The target was an ATPase from Bacteroidota, possibly a single domain of it.

Target sequence: MKNIKSIATALLMFAGITASYAASKTETIKVSGNCSNCEKTIEKAAKGAGADKAKWDEDTKVLTVTYDDQKTSNDAIQKKVAASGYDTEKYVGDEKAYNALHSCCQYDNKKKAK

Starting nanobody (VHH), numbered sequentially along the chain: QVQLQESGGGLVQAGGSLRLSCAASRSLDFFAAMNWYRQPPGMQRELVATIFSDGDTNYADSVKGRFTISRDRARNTVYLQMNSLKPEDTGVYYCNAIGRGAKSPSEAQYWGQGTQVTVSS

Modelled complex:
Amino acid sequence: MKNIKSIATALLMFAGITASYAASKTETIKVSGNCSNCEKTIEKAAKGAGADKAKWDEDTKVLTVTYDDQKTSNDAIQKKVAASGYDTEKYVGDEKAYNALHSCCQYDNKKKAK
Amino acid sequence: QVQLQESGGGLVQAGGSLRLSCAASRSLDFFAAMNWYRQPPGMQRELVATIFSDGDTNYADSVKGRFTISRDRARNTVYLQMNSLKPEDTGVYYCNAIGRGAKSPSEAQYWGQGTQVTVSS
Repeated sequence: MKNIKSIATALLMFAGITASYAASKTETIKVSGNCSNCEKTIEKAAKGAGADKAKWDEDTKVLTVTYDDQKTSNDAIQKKVAASGYDTEKYVGDEKAYNALHSCCQYDNKKKAK
Repeated sequence: QVQLQESGGGLVQAGGSLRLSCAASRSLDFFAAMNWYRQPPGMQRELVATIFSDGDTNYADSVKGRFTISRDRARNTVYLQMNSLKPEDTGVYYCNAIGRGAKSPSEAQYWGQGTQVTVSS
């Protein structure tokens, strides 16, 4: 057990050292939004979290991202998008950021007092 | 119900070119993105290129300037033009498609069977 774990750990460390852009992924995330202004903000937030490319589809509400899993993660991307005011699959959008969005982006009346 | 079929692999000398094709059994409009992956001998599968539904593309750094992903929407086909091939480009190349509206990667991803590309020095 210890020797097997040590060998496996050493191999993982060497694999990690040799890790390259081969760890890139393309994934989808559901993200609320209404309009093309939402698209710009959502995609910018995803890229700000480290995604290489981000495409949000206004019709399907799906954000498609390409990212390097050594650089960022699905979870980190969702958190950053939520911090910009948009609900994601796992995180509720930050209310201050949401209230500062363009009016067409304010899709949830429960969050908006007015 | 989605089938992806790759073709165009083979043996080529270093510096040569190949074009891979991936024919989909459904309209490309059903996908958010289509990808080419490769698996070099004894290594993990790696993303090579992506084409998004709007036609934008992304490439791994190791292939930028040499490979071009493209599509023919009328034929439901995605291509990978591979120029200036190197021995390190050797591997099994897989077509992959990501469905629109997918909630998990495993449920919404479709894979081809792979095509071998071998680049000799």

All structures and effects on binding described here were predicted by computation, not measured.

The variant R100N+K103Y left predicted affinity about unchanged, and the starting design was retained. In the binder's CDR3, R100 had formed a salt bridge with target D57, whereas the neutral N100 only grazed target T60 and V62. Position 103 made no consistent contact as either residue. The salt bridge therefore appeared dispensable.

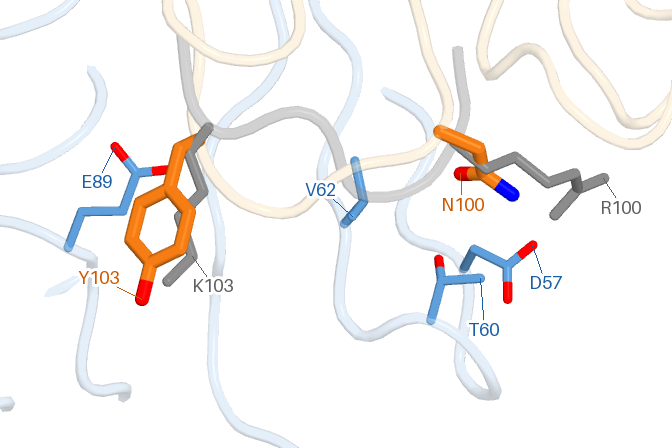
R100N+K103Y near target D57, T60, V62 and E89, with old side chains in gray, new ones in orange and target residues in blue. Here and below, any dashes link polar atoms that lie close in one sampled model; some don't hold up in repeat predictions, and the text doesn't count them.

I98L+A102Y, also in CDR3, was predicted to improve binding and became the best design so far. I98 had packed against target T26 alone, while L98 extended along the strand over T26, E27 and T28. Position 102 stayed peripheral, exchanging a faint contact with target T28 for faint ones with K30 and E89. Binder T50 gained packing on target T26, and binder N35 lost its hydrogen bond to that residue. The broader leucine contact was a plausible cause, although the pair could not establish this.

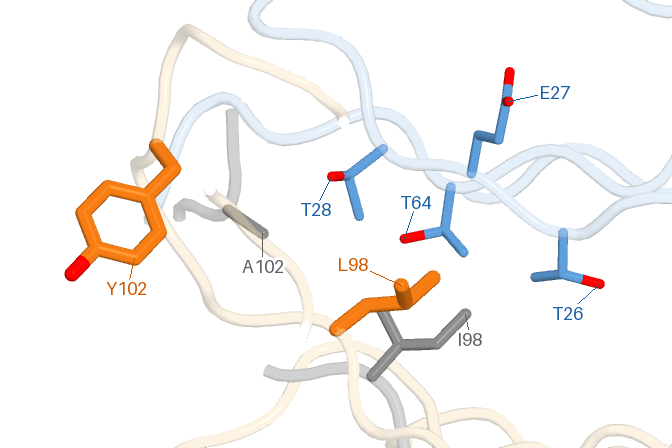
I98L+A102Y with target T26, E27, T28 and T64.

K103R made no appreciable difference to predicted binding and was not kept. Neither side chain engaged the target steadily, so exchanging one positive group for another had little to act on.

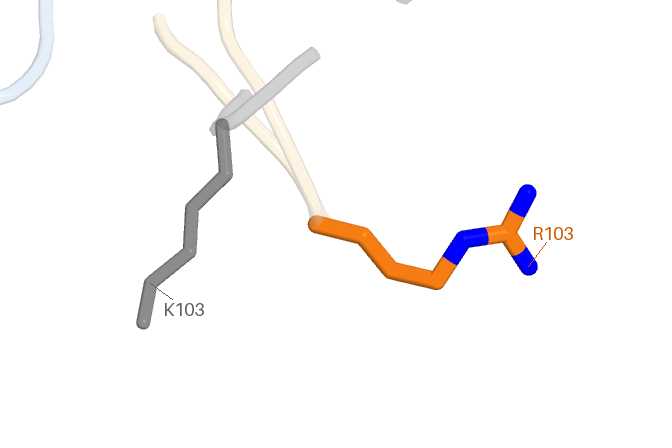
K103R, with the old binder overlaid on the new pose and no target residue close enough to draw.

With N58W+R100K, predicted affinity was much higher, and both mutations were carried forward. In CDR2, N58 had packed against target K53 and T66; W58 kept both and also reached S24. A broad indole ring can cover the aliphatic stem of a lysine and the methyl group of a threonine, which may have suited this patch. Binder K100 retained the arginine's packing on target T60 but not its salt bridge with D57. The two contributions were not separated.

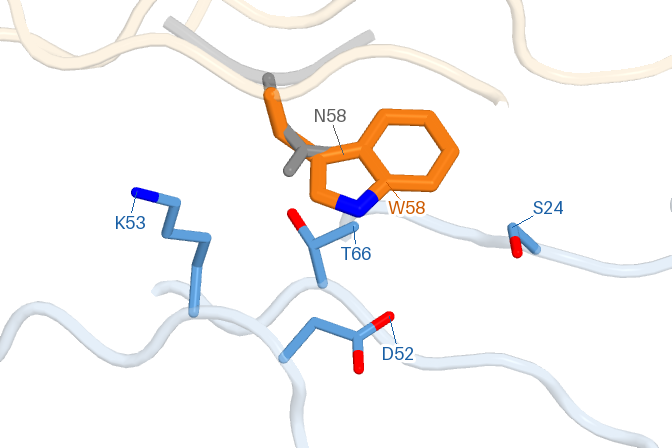
N58W with target S24, D52, K53 and T66.

The reversion L98I was predicted to impair binding and was discarded. Contact shrank from target T26, E27 and T28 to T26 alone, and binder T50 no longer packed on T26. This single mutation supported a role for leucine itself. As the two residues are isomers, shape probably mattered, with leucine branching farther from the backbone.

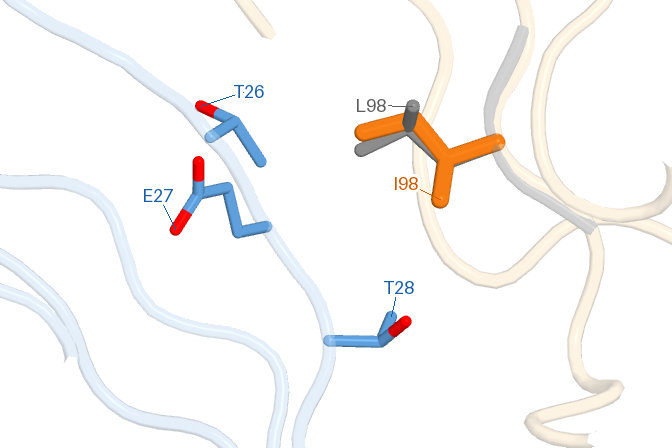
L98I with target T26, E27 and T28, the old binder overlaid on the new pose.

A32V+T50Y was far less likely to bind, by the model, and was set aside. A32 in CDR1 had lain at the margin of target T28, V62 and T64, while T50 in CDR2 both hydrogen-bonded to and packed against target T26. The variant could not be placed reliably on the target. Both mutations added bulk, so crowding was a possible explanation.

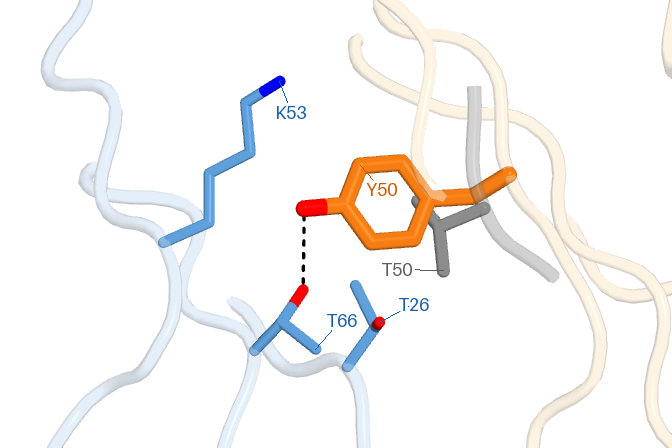
T50Y with target T26, K53 and T66.

F52T+D54W, in CDR2, lowered predicted affinity sharply and was also dropped. F52 had rested on target K53, K55 and T64, and D54 had packed against K55 and formed a salt bridge with it. No dependable binding mode emerged for the variant. Removing an aromatic surface and a complementary charge together may have undermined recognition of the lysines.

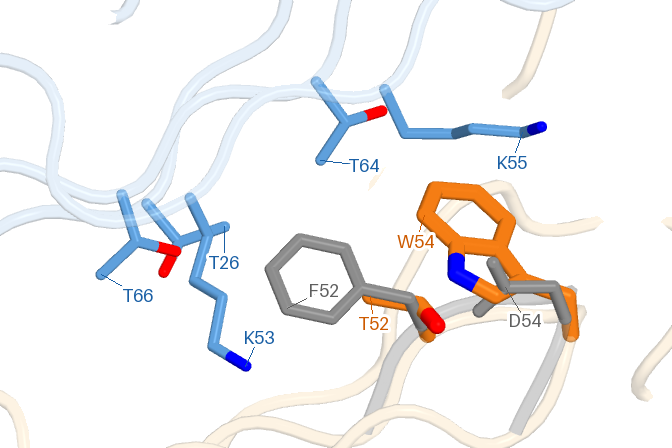
F52T+D54W with target T26, K53, K55, T64 and T66.

W58Y+L98M was predicted to impair binding severely, leaving the best design so far in place. Y58 preserved the tryptophan's contacts with target S24, K53 and T66, and added a hydrogen bond to S24 and packing on target D52. M98 reached the same target residues as leucine. Only the packing of binder T50 on target T26 was lost, so the contacts did not readily explain so large a decline.

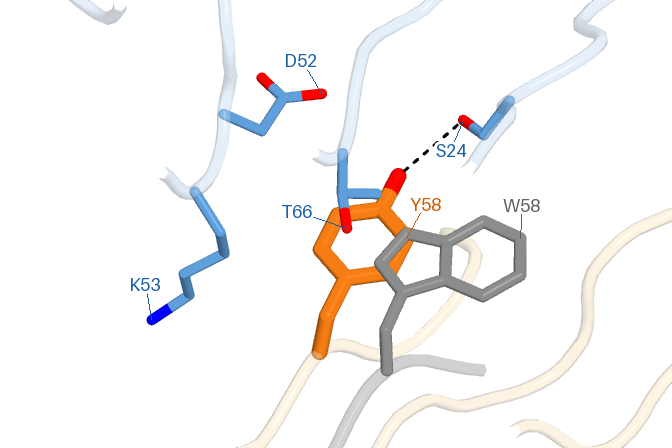
W58Y with target S24, D52, K53 and T66.

Predicted affinity was essentially the same with P105S, which was not adopted. The CDR3 proline had packed against target T28, whereas serine merely brushed T28 and E89. That packing seemed to contribute little.

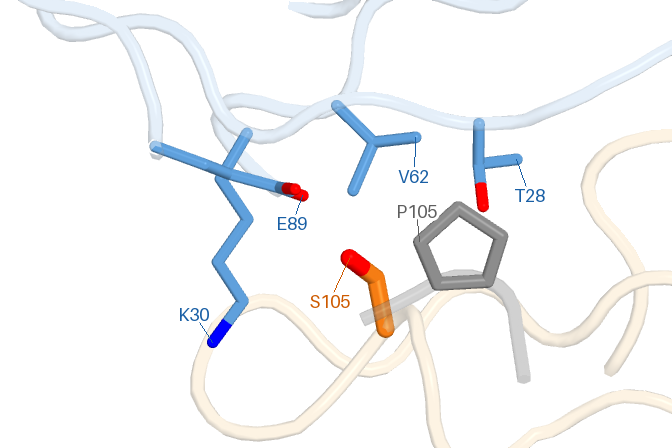
P105S with target T28, K30, V62 and E89, the old binder overlaid on the new pose.

P105N was likewise neutral in the model, and proline stayed. Asparagine maintained the packing on target T28 and added a hydrogen bond to it. An exposed hydrogen bond often just replaces one with water, which could account for the lack of benefit.

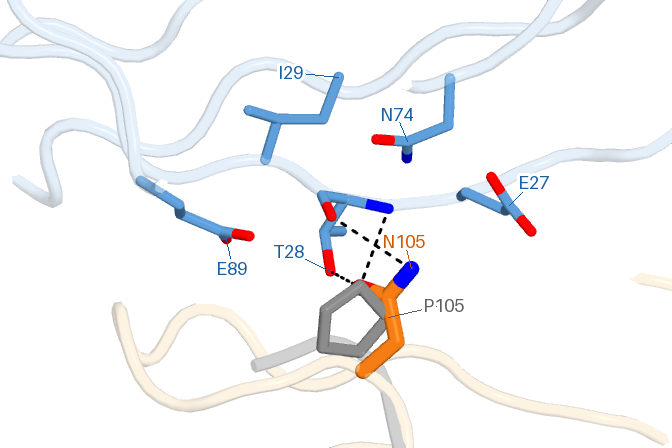
P105N with target E27, T28, I29, N74 and E89.

For F52L+S104G, predicted affinity was far lower, and neither mutation was kept. The position of the variant on the target was uncertain. Binder S104 had made no lasting contact, so suspicion fell on the loss of the F52 ring from target K53, K55 and T64. However, glycine could also have loosened CDR3.

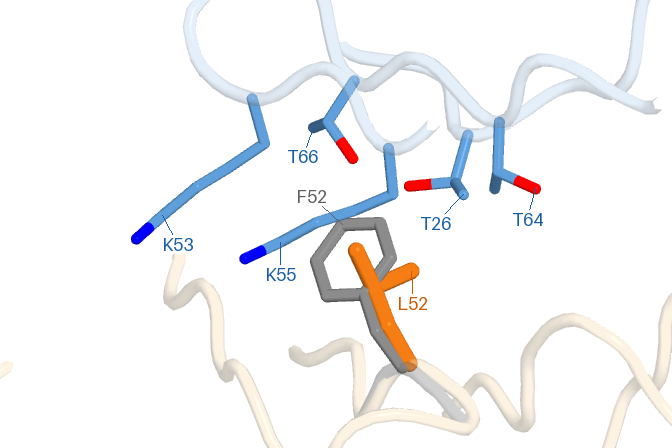
F52L with target T26, K53, K55, T64 and T66, the variant overlaid on the earlier design's pose.

D56I made the nanobody much less likely to bind, by the model, and was rejected. The CDR2 aspartate had formed salt bridges with target K53 and K55 and packed against K55. Isoleucine only packed against K53, and a backbone hydrogen bond between binder T57 and target K53 disappeared. Nonpolar contact apparently could not replace a negative charge beside the two lysines.

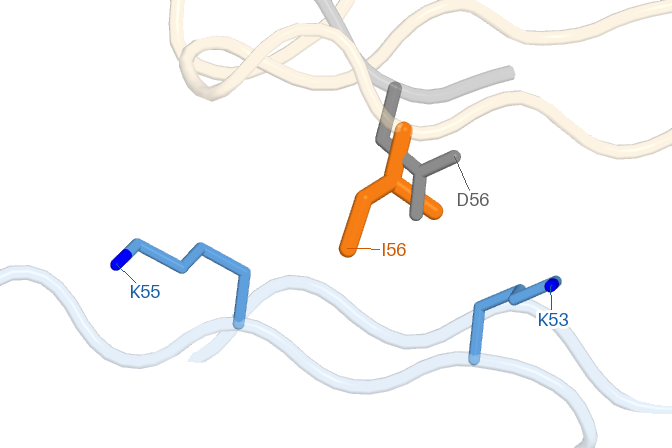
D56I with target K53 and K55.

S104Y had no clear effect on predicted binding and was not retained. Like serine, the tyrosine found no stable partner on the target, suggesting that this part of CDR3 lay outside the interface.

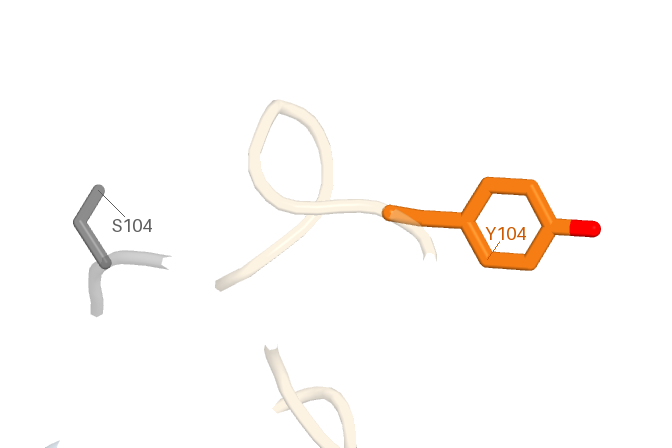
S104Y, with the old binder overlaid on the new pose and no target residue close enough to draw.

G101Y was predicted to improve binding and joined the best design so far. Glycine had scarcely reached target V62, whereas tyrosine packed against T60 in a target loop. The neighboring binder Y102 also gained packing and a hydrogen bond with target T28. The new ring may thus have both added surface and settled CDR3 against the target. The backbone hydrogen bond from binder T57 to target K53 was lost here too, suggesting that it was not essential.

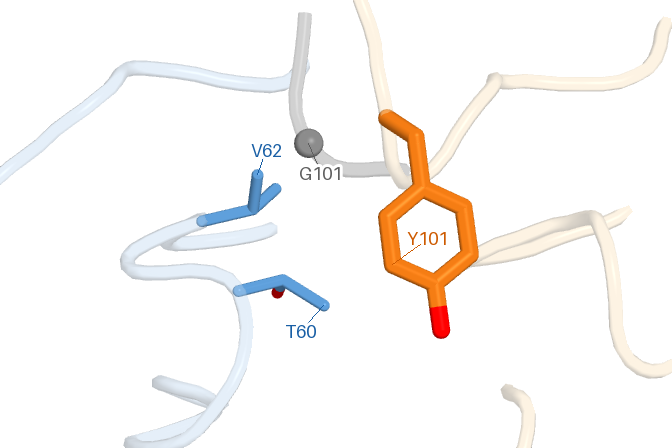
G101Y with target T60 and V62.

D56P+L98A gave lower predicted affinity and was not carried forward. P56 had no persistent contact in place of the salt bridges to target K53 and K55, and A98 only skimmed target T28 instead of covering T26 to T28. Binder N35 gained packing on target T26, and backbone hydrogen bonds appeared from binder L47 to target S24 and from binder G99 to target T28. These gains apparently did not offset the losses.

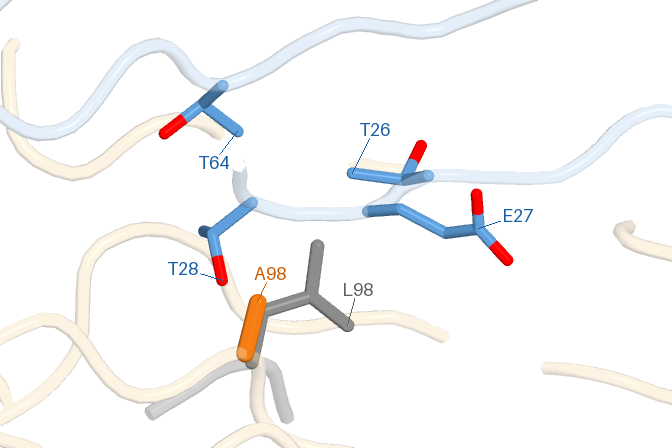
L98A with target T26, E27, T28 and T64.

F52D+K100H was predicted to impair binding greatly and was discarded. Binder D52 formed a salt bridge with target K53 and packed on K55, but lacked the phenylalanine's contact with T64. Meanwhile, binder D56 lost its salt bridge to K53 and its packing on K55, so the new acid may have merely competed with an existing one. Binder H100 gave up the contact with target T60. At target T26, the hydrogen bond from binder T50 was lost, while binder N35 and L47 gained packing. Either mutation could have driven the decline.

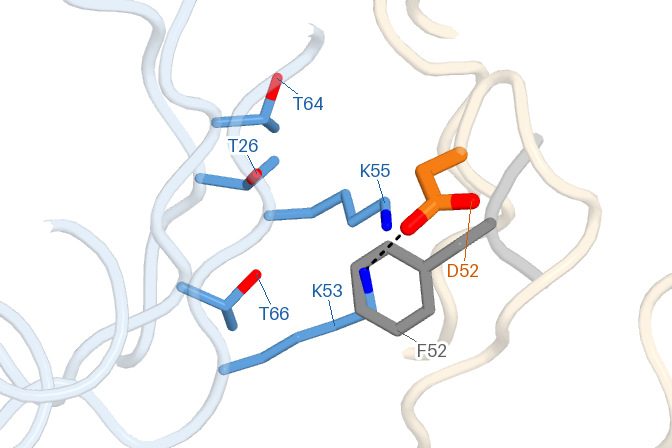
F52D with target T26, K53, K55, T64 and T66.

By the model, A33N+T50W was much less likely to bind, and it was not kept. A33 in CDR1 had only lightly touched target T26 and T64, while binder T50 had packed on and hydrogen-bonded to T26. The variant yielded no trustworthy complex. As with the earlier tyrosine, a large ring at position 50 may not have fitted, although each was accompanied by a CDR1 mutation.

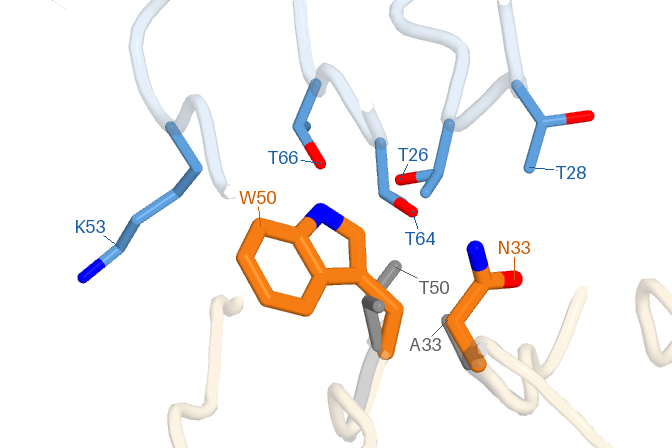
A33N+T50W with target T26, T28, K53, T64 and T66, the variant overlaid on the earlier design's pose.

W58I lowered predicted affinity, so tryptophan remained. Isoleucine still packed against target K53 and T66 but fell short of S24, as the original asparagine had. Reach alone was probably not the whole explanation, since tyrosine had contacted all three in the earlier, poorly rated W58Y+L98M variant. The size and shape of the indole may also have mattered.

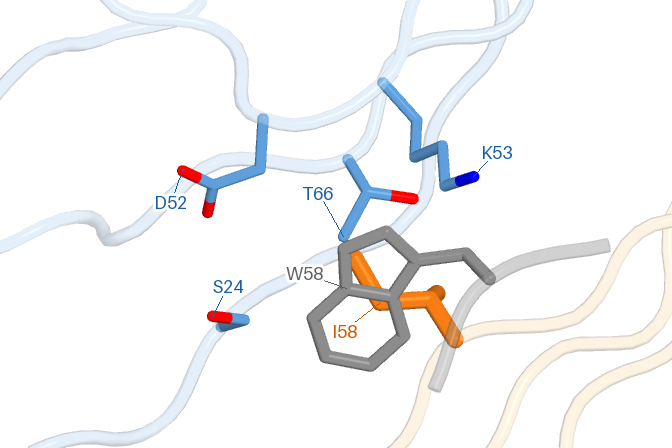
W58I with target S24, D52, K53 and T66.

The best design overall carried N58W+I98L+R100K+G101Y+A102Y. Its predicted affinity was far higher than that of the starting nanobody, and its interface was modelled with confidence.

Final sequence: QVQLQESGGGLVQAGGSLRLSCAASRSLDFFAAMNWYRQPPGMQRELVATIFSDGDTWYADSVKGRFTISRDRARNTVYLQMNSLKPEDTGVYYCNALGKYYKSPSEAQYWGQGTQVTVSS

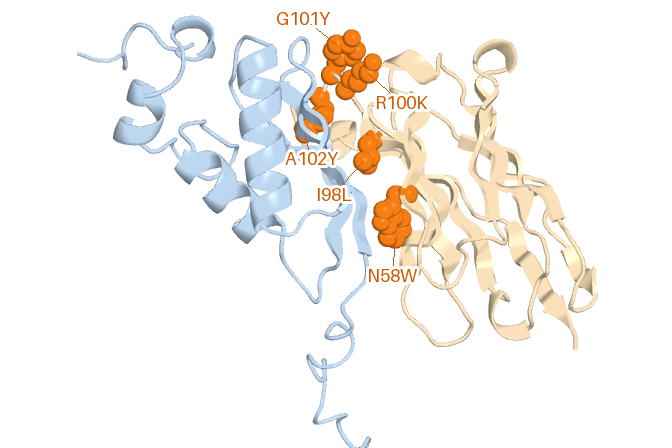
The final complex, with the target in pale blue, the binder in pale orange and side chains that differ from the start as orange spheres.

For this target, the predictions favored a binder that combined charge complementarity with close packing across the strands. Target K53 and K55 were best met by an acidic residue at binder position 56, alongside D54 and the aromatic F52, although those two were only changed in pairs of mutations. Tryptophan was preferred at binder position 58, over target S24, K53 and T66, with framework L47 nearby on target S24 and K25. The target strand from T26 to T28 favored leucine at binder position 98, and the small, polar binder T50 accompanied it at T26. In CDR3, tyrosine at 101 was favored against target T60, flanked by K100 on the same residue and Y102 on target T28 and K30.

The predictions argued against removing the charge at binder position 56 or replacing L98 or W58 with isoleucine. Less conclusively, they disfavored losing the ring at 52 and adding bulk at 50 together with 32 or 33. The substitutions tried at binder positions 103 to 105 offered no predicted gain, and neither an extra hydrogen bond nor an extra salt bridge reliably signalled a better design.